The binder covered a patch of the Enterobacterales BolA family transcriptional regulator where a helical surface meets beta strands and their adjoining loops. The helical side offered tyrosines, glutamines and an isoleucine, while the strands and loops carried histidines, small side chains and a lysine.

Target sequence: MKNSEIQKLLMTSLPLDKVYVDSDDNHHFKIVAIGEIFNKLNYVQKQQLIYQPLAKYISDQTIHAVSIKTYTPKEWSYNKKLM

Starting minibinder, 94 residues: SESDADLTPEEYRRISRELGAELQVVDGLLDRIFELAERYGASRAIRRRALELQAEFTRLPLANATGSMPVARKLRRIKALHRRAERLKAEILQ

The predicted pose of the binder on its target:
């Protein structure tokens, strides 16, 4: 599966401001998702929110693994300054 | 033997909180493992093992779906994954 396909899927499935996807092998993906939707969610809730649109591709092994990082836009502005 | 029906409500809540905490710890530990593997130029074999741990971790949230395995079994599996990840980290650092 390509990075752009995952990015498009997440952006169309959830009210997110931005999604970044990186992978060296098209099977193990690093995902950064940015949106106000993450406010007042705990760790598990944030993970499940991103996991759910990907679940069938993980189940059929099109996607082998994901690393999911979530940020509100405010948190992302802080992270961006820190590099 | 570890059915959710065998747990008191207090035990279920405690195990559920511990599961969430373990998931978060292992998530961070896997990030650290990939960082260390890059820093120390880990072998292909070690990098493959890290990818396998990450894949197992990814599938565990799927197993957390409503009506999946008992919560105590999930906790046992994430704790086993945690130990395997710590051993891999130690190998990278030696």

All structures here were predicted, and every judgment of binding came from computation on those models, with nothing measured. A script chose each mutation and applied it to the incumbent, meaning the best design so far.

In the starting model, binder helix 1 met target Y43, S67 and K69, while helix 2 ran from target H28, past A65 and V66, toward I58, Y51 and Q48. Both chains happened to have an A55 and an A65, so watch which chain is named.

## Design 1: D27E

The verdict on D27E was sharply reduced predicted binding, and the starting design remained the incumbent. On binder helix 1, D27 had rested against target Y43 and hydrogen-bonded to it. Glutamate, one methylene longer, still touched the tyrosine but traded that bond for a salt bridge with target K69. The backbone of binder L62 also lost its hydrogen bond to target Y51. Since the charge was unchanged, the placement of the carboxylate was probably what mattered.

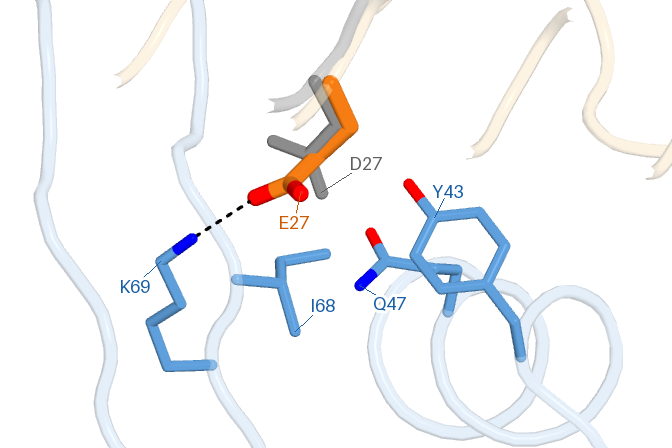
D27E, with the old side chain in gray, the new one in orange, and target Y43, Q47, I68 and K69 in blue. Dashes in these pictures mark polar contacts in a single prediction; the text goes by what most predictions agree on, which may be fewer bonds.

## Design 2: Q54R

Q54R likely favored complex formation, according to the prediction, and it was carried forward. On binder helix 2, Q54 had leaned only on target A65. Arginine kept that contact, extended to target H28 and S67, and hydrogen-bonded to the serine. Binder F34 also settled against target H28, and binder L51 and A55 against target H64.

A long side chain with a polar tip can lie along a strand and still donate a hydrogen bond, which plausibly explains the gain. The bond from the binder's L62 backbone to target Y51 disappeared here too, so its loss alone was unlikely to account for the D27E result.

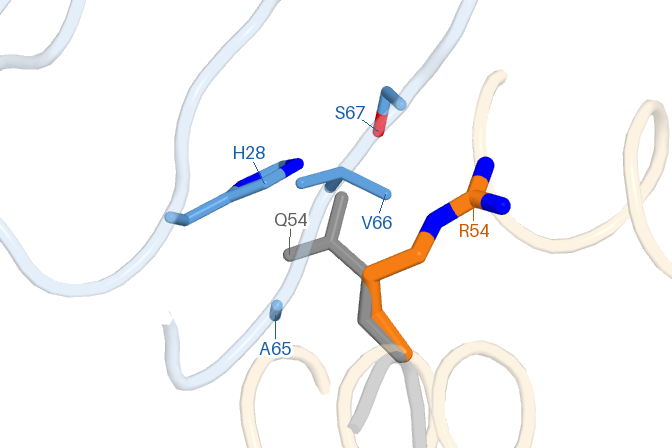
Q54R beside target H28, A65, V66 and S67.

## Design 3: Q24R

Set against the incumbent, Q24R brought no real change in predicted binding, so Q24 stayed. At this helix 1 position, both glutamine and arginine lay against target Y43. Arginine can interact favorably with an aromatic ring, but here it found no additional partner.

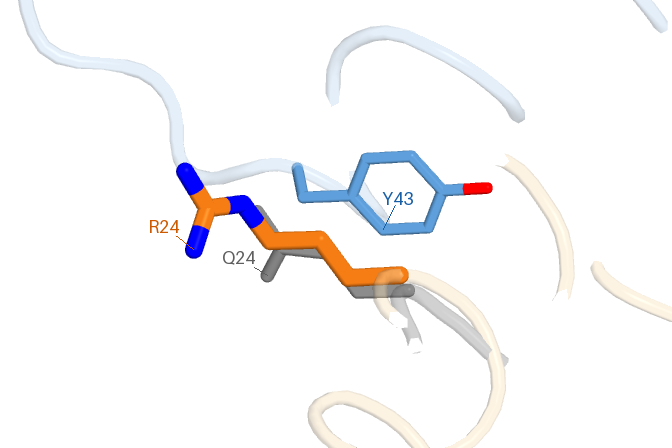
Q24R beside target Y43.

## Design 4: P61G

P61G seemed to help modelled binding, and it joined Q54R in the incumbent. Binder P61, in helix 2, had contacted target Q48 and Y51 at the start but had no consistent contact once Q54R was in place. Glycine itself only grazed target Y51. The gains were next door: binder L62 reached target A55, the backbone of binder N64 hydrogen-bonded to target Q48, and binder A65 settled against the same glutamine.

Proline restricts the backbone and lacks the amide hydrogen used in helical bonding. Removing it may have let this stretch fit the target better, although nothing separated the loss of proline from a benefit specific to glycine.

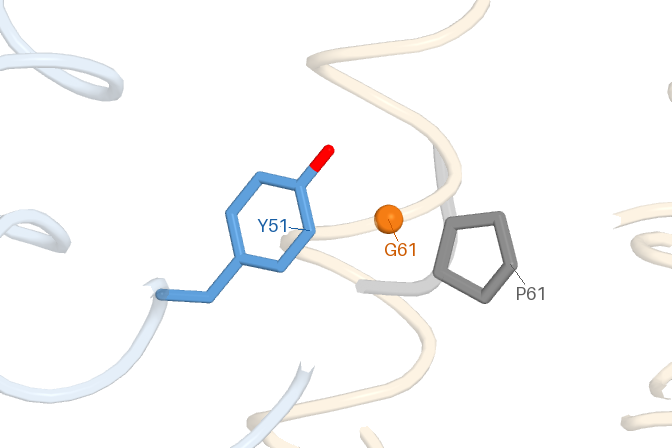
P61G near target Y51.

## Design 5: L62Q

The verdict on L62Q was essentially unchanged predicted binding, and the leucine was kept. Binder L62 sat against target A55 and I58, and glutamine did the same. Its methylene groups may have supplied enough nonpolar surface for a site that was not strictly hydrophobic.

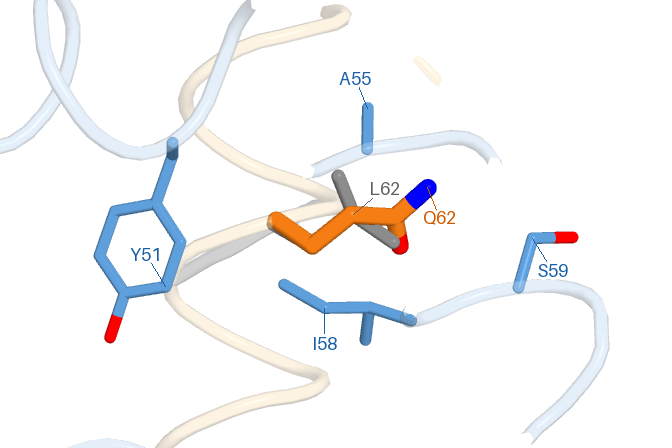
L62Q with target Y51, A55, I58 and S59.

## Design 6: A65V

In the model, A65V likely left complex formation unaffected, and it was not adopted. Binder A65 touched target Q48 and Y51. Valine added target Q52, while binder L62 picked up target S59. Both new partners were polar, and brushing them with nonpolar side chains may have been worth little.

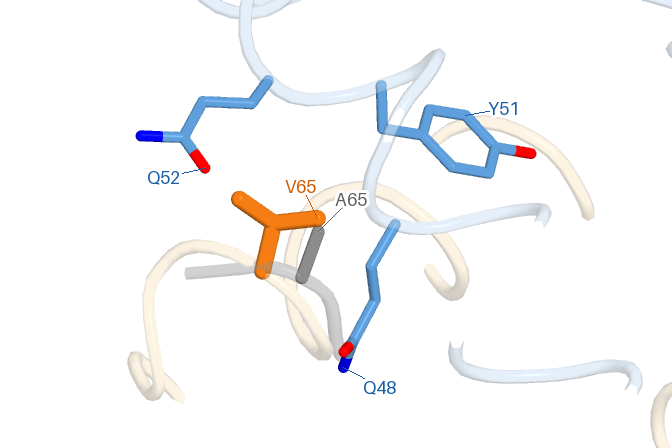
Binder A65V with target Q48, Y51 and Q52.

## Design 7: E52N

E52N came out level with the incumbent in computed binding and was set aside. Binder E52, on helix 2, had hydrogen-bonded to target H64, whereas the shorter, neutral asparagine made no lasting contact. That bond apparently contributed little, as is common when water can satisfy both partners.

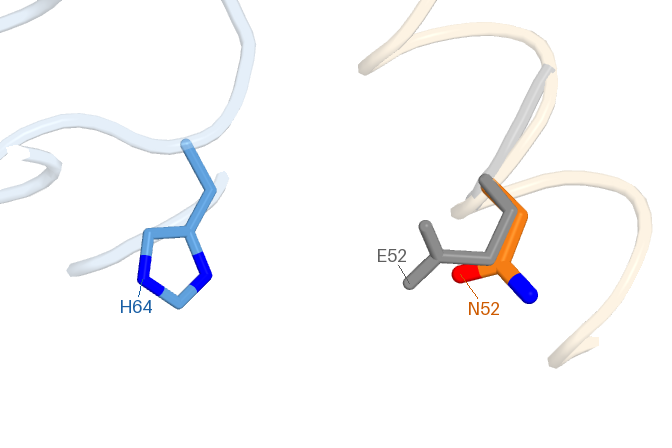
E52N near target H64.

## Design 8: F34Y

F34Y seemed binding-neutral in the prediction, so the incumbent stood. On binder helix 1, either ring lay against target H28, and the added hydroxyl found no hydrogen-bond partner on the target. Binder D31 gained a hydrogen bond to target S67, with no evident benefit.

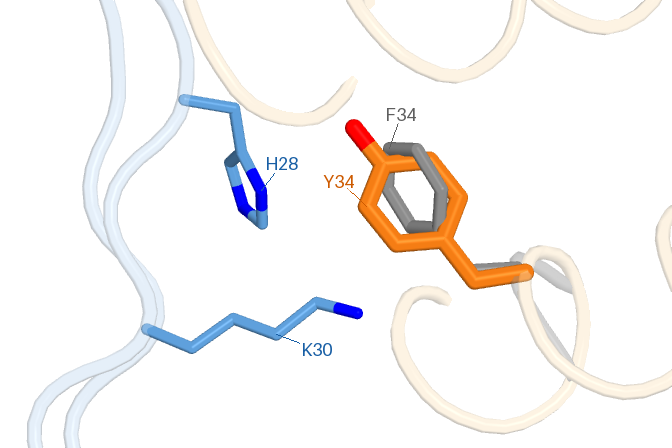
F34Y with target H28 and K30.

## Design 9: E52K

For E52K, the computed verdict was about the same binding, and E52 stayed. Reversing the charge removed the hydrogen bond to target H64 and left lysine without a regular partner. Binder L51 and A55 also came away from that histidine, and target S67 hydrogen-bonded to binder D31 in place of R54. Together with E52N, this suggested that position 52 was permissive.

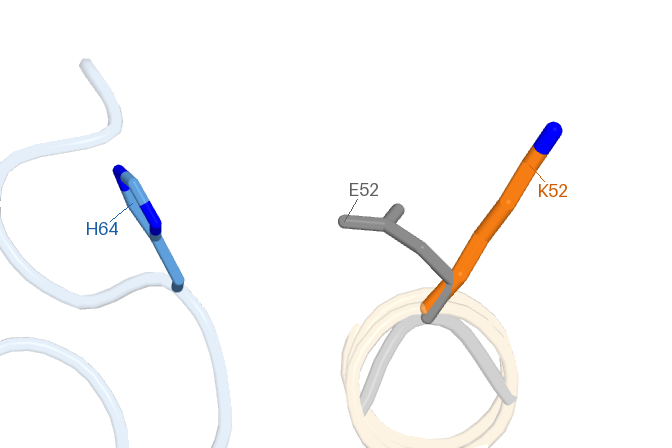
E52K near target H64.

## Design 10: D31E

D31E likely made no difference to modelled complex formation and was not kept. On binder helix 1, D31 had formed a salt bridge with target K69, and glutamate hydrogen-bonded to target S67 instead. The exchange appeared roughly even. The same lengthening had been costly at position 27, a reminder that how conservative a mutation is depends on its site.

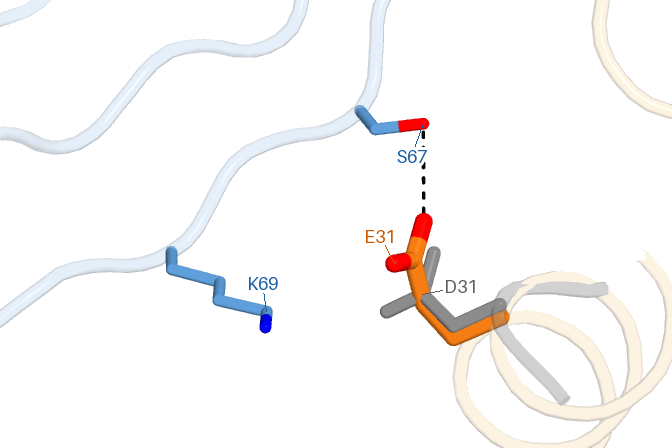
D31E with target S67 and K69.

## Design 11: F34A

Compared with the incumbent, F34A showed no appreciable change in predicted binding, and F34 remained. Removing the ring ended this position's contact with target H28. Binder R54 lost both its H28 contact and its hydrogen bond to target S67, and binder L51 left target H64. The only gain was a bond from binder D31 to target S67. The contacts did not readily explain why so much loss was tolerated.

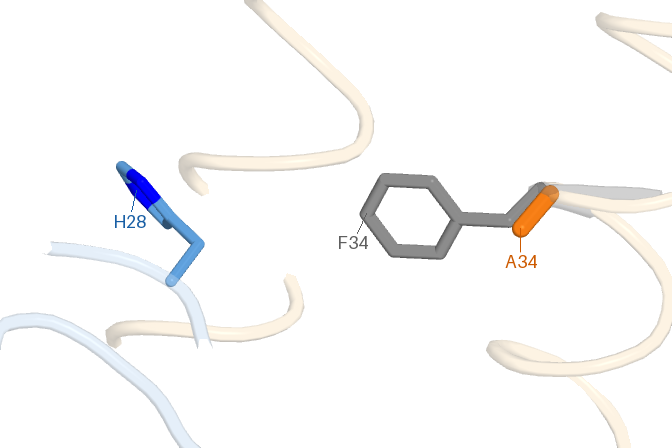
F34A near target H28.

## Design 12: F34H

F34H looked neutral for computed binding and was passed over. Histidine gave up the phenylalanine's contact with target H28 and instead touched and hydrogen-bonded to target K30. Binder D31, L51 and R54 changed contacts just as they had with alanine. An F or Y ring at position 34 may therefore have organized its neighbors without adding much overall.

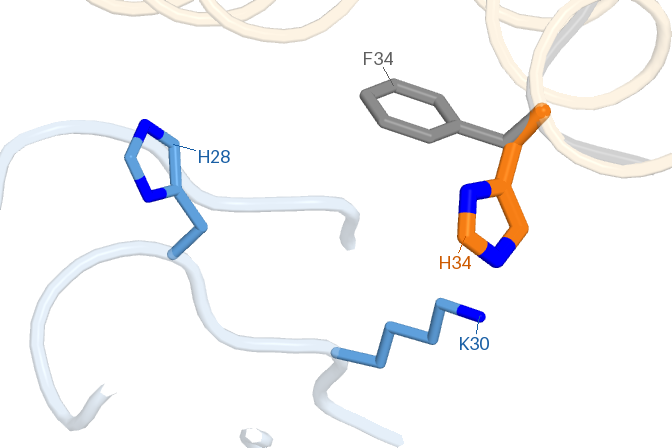
F34H with target H28 and K30.

## Design 13: L51F

The verdict on L51F was unchanged predicted binding, leaving the incumbent in place. Binder L51, on helix 2, sat among target H27, H28 and H64, and phenylalanine met the same histidines. Binder A55 lost touch with target H64, and the hydrogen bond to target S67 again passed from binder R54 to D31. An aromatic ring evidently fitted, but offered no net advantage.

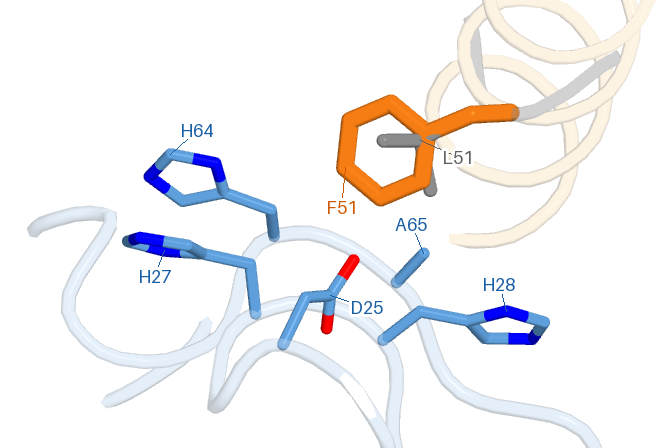
L51F among target D25, H27, H28, H64 and A65.

## Design 14: L51I

L51I likely left predicted complex formation where it was, and leucine was retained. In place of leucine's firmer contacts with the histidines, the beta-branched isoleucine only skimmed target D25, H27, H64 and A65. With both a larger and a looser side chain tolerated, a precise fit seemed unnecessary here.

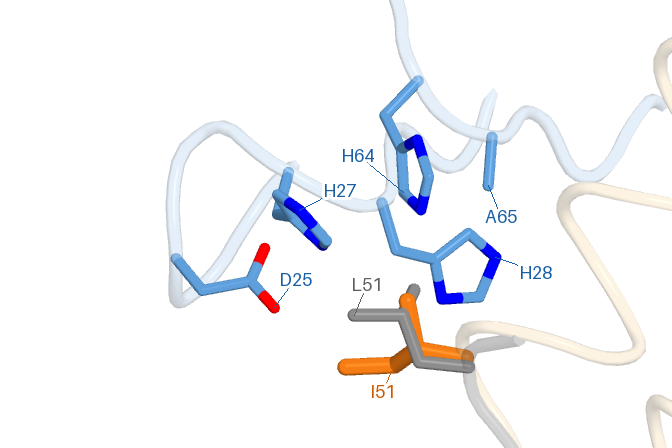
L51I among target D25, H27, H28, H64 and A65.

## Design 15: Q24E

Q24E roughly matched the incumbent in modelled binding and was not carried forward. Glutamate lay against target Y43 as glutamine had. Neutral, positive and negative residues had now all behaved alike at binder position 24, suggesting a contact indifferent to charge.

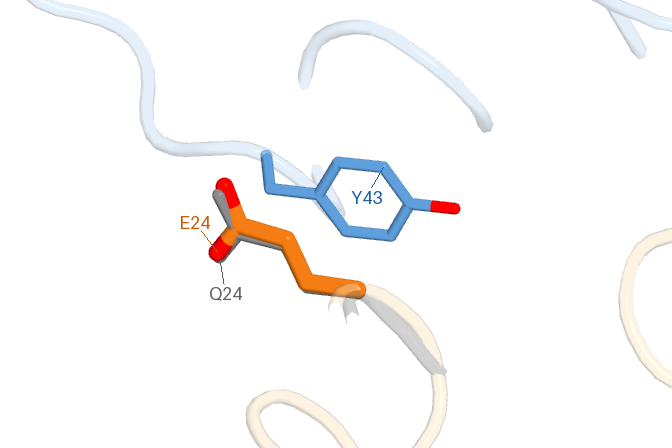
Q24E beside target Y43.

## Design 16: A65L

A65L seemed neither to help nor to hurt predicted binding, so the binder kept its alanine. Like valine, leucine retained target Q48 and Y51, added target Q52, and brought binder L62 against target S59. There was apparently room for more bulk here, but no reward for it.

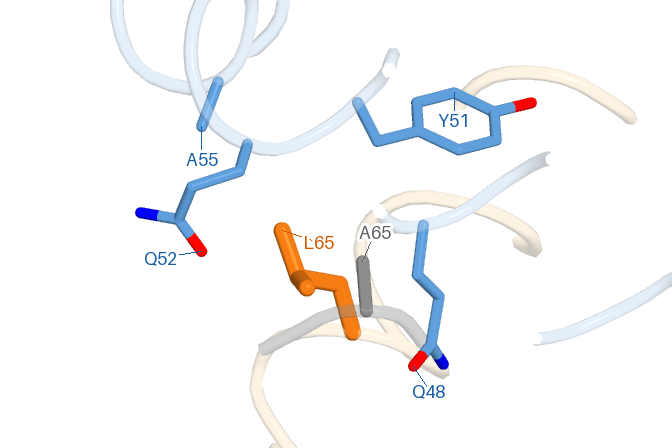
Binder A65L with target Q48, Y51, Q52 and A55.

## Design 17: R54Y

The verdict on R54Y was reduced predicted binding, and the arginine stayed. Binder R54 had stretched across target H28, A65, V66 and S67. Tyrosine still touched and hydrogen-bonded to S67 but lost the rest. Binder F34 also parted from target H28, and binder L51 and A55 from target H64.

The H28 and H64 contacts had each been lost in neutral designs. The likelier cause was therefore the rigid ring's failure to follow the strand over target A65 and V66, or the combined weight of all these losses.

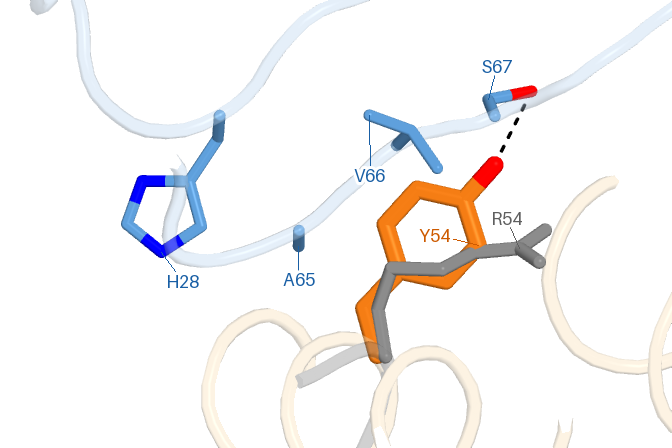
R54Y beside target H28, A65, V66 and S67.

## The best design and what the target favored

The best design carried Q54R and P61G. It was predicted to bind far better than the starting design, and its interface was modelled with confidence.

Final sequence: SESDADLTPEEYRRISRELGAELQVVDGLLDRIFELAERYGASRAIRRRALELRAEFTRLGLANATGSMPVARKLRRIKALHRRAERLKAEILQ

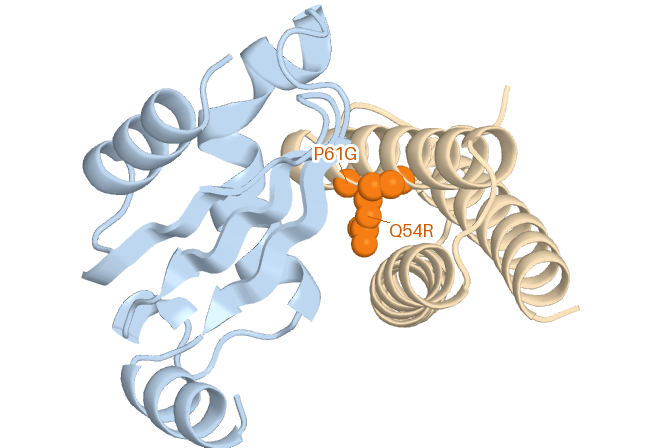
The final complex, with the target in pale blue, the binder in pale orange, and the mutated positions Q54R and P61G as orange spheres.

The predictions were most sensitive to binder positions 27, 54 and 61. At 27 they favored a short aspartate hydrogen-bonded to target Y43. At 54 they favored a long, flexible arginine lying along target A65, V66 and S67, where coverage appeared to count for more than the hydrogen bond. At 61 they preferred glycine to proline, with binder L62, N64 and A65 settling onto the target's helical surface. Binder T58 also touched target I58, A65 and V66 and hydrogen-bonded to the V66 backbone, but it was never mutated, so its importance remained untested.

Binder positions 24, 31, 34, 51, 52, 62 and 65 accepted every substitution tried, with no predicted gain from extra bulk or altered charge. On this surface, the predictions favored avoiding a longer acid at 27, a tyrosine or the shorter glutamine at 54, and a proline at 61.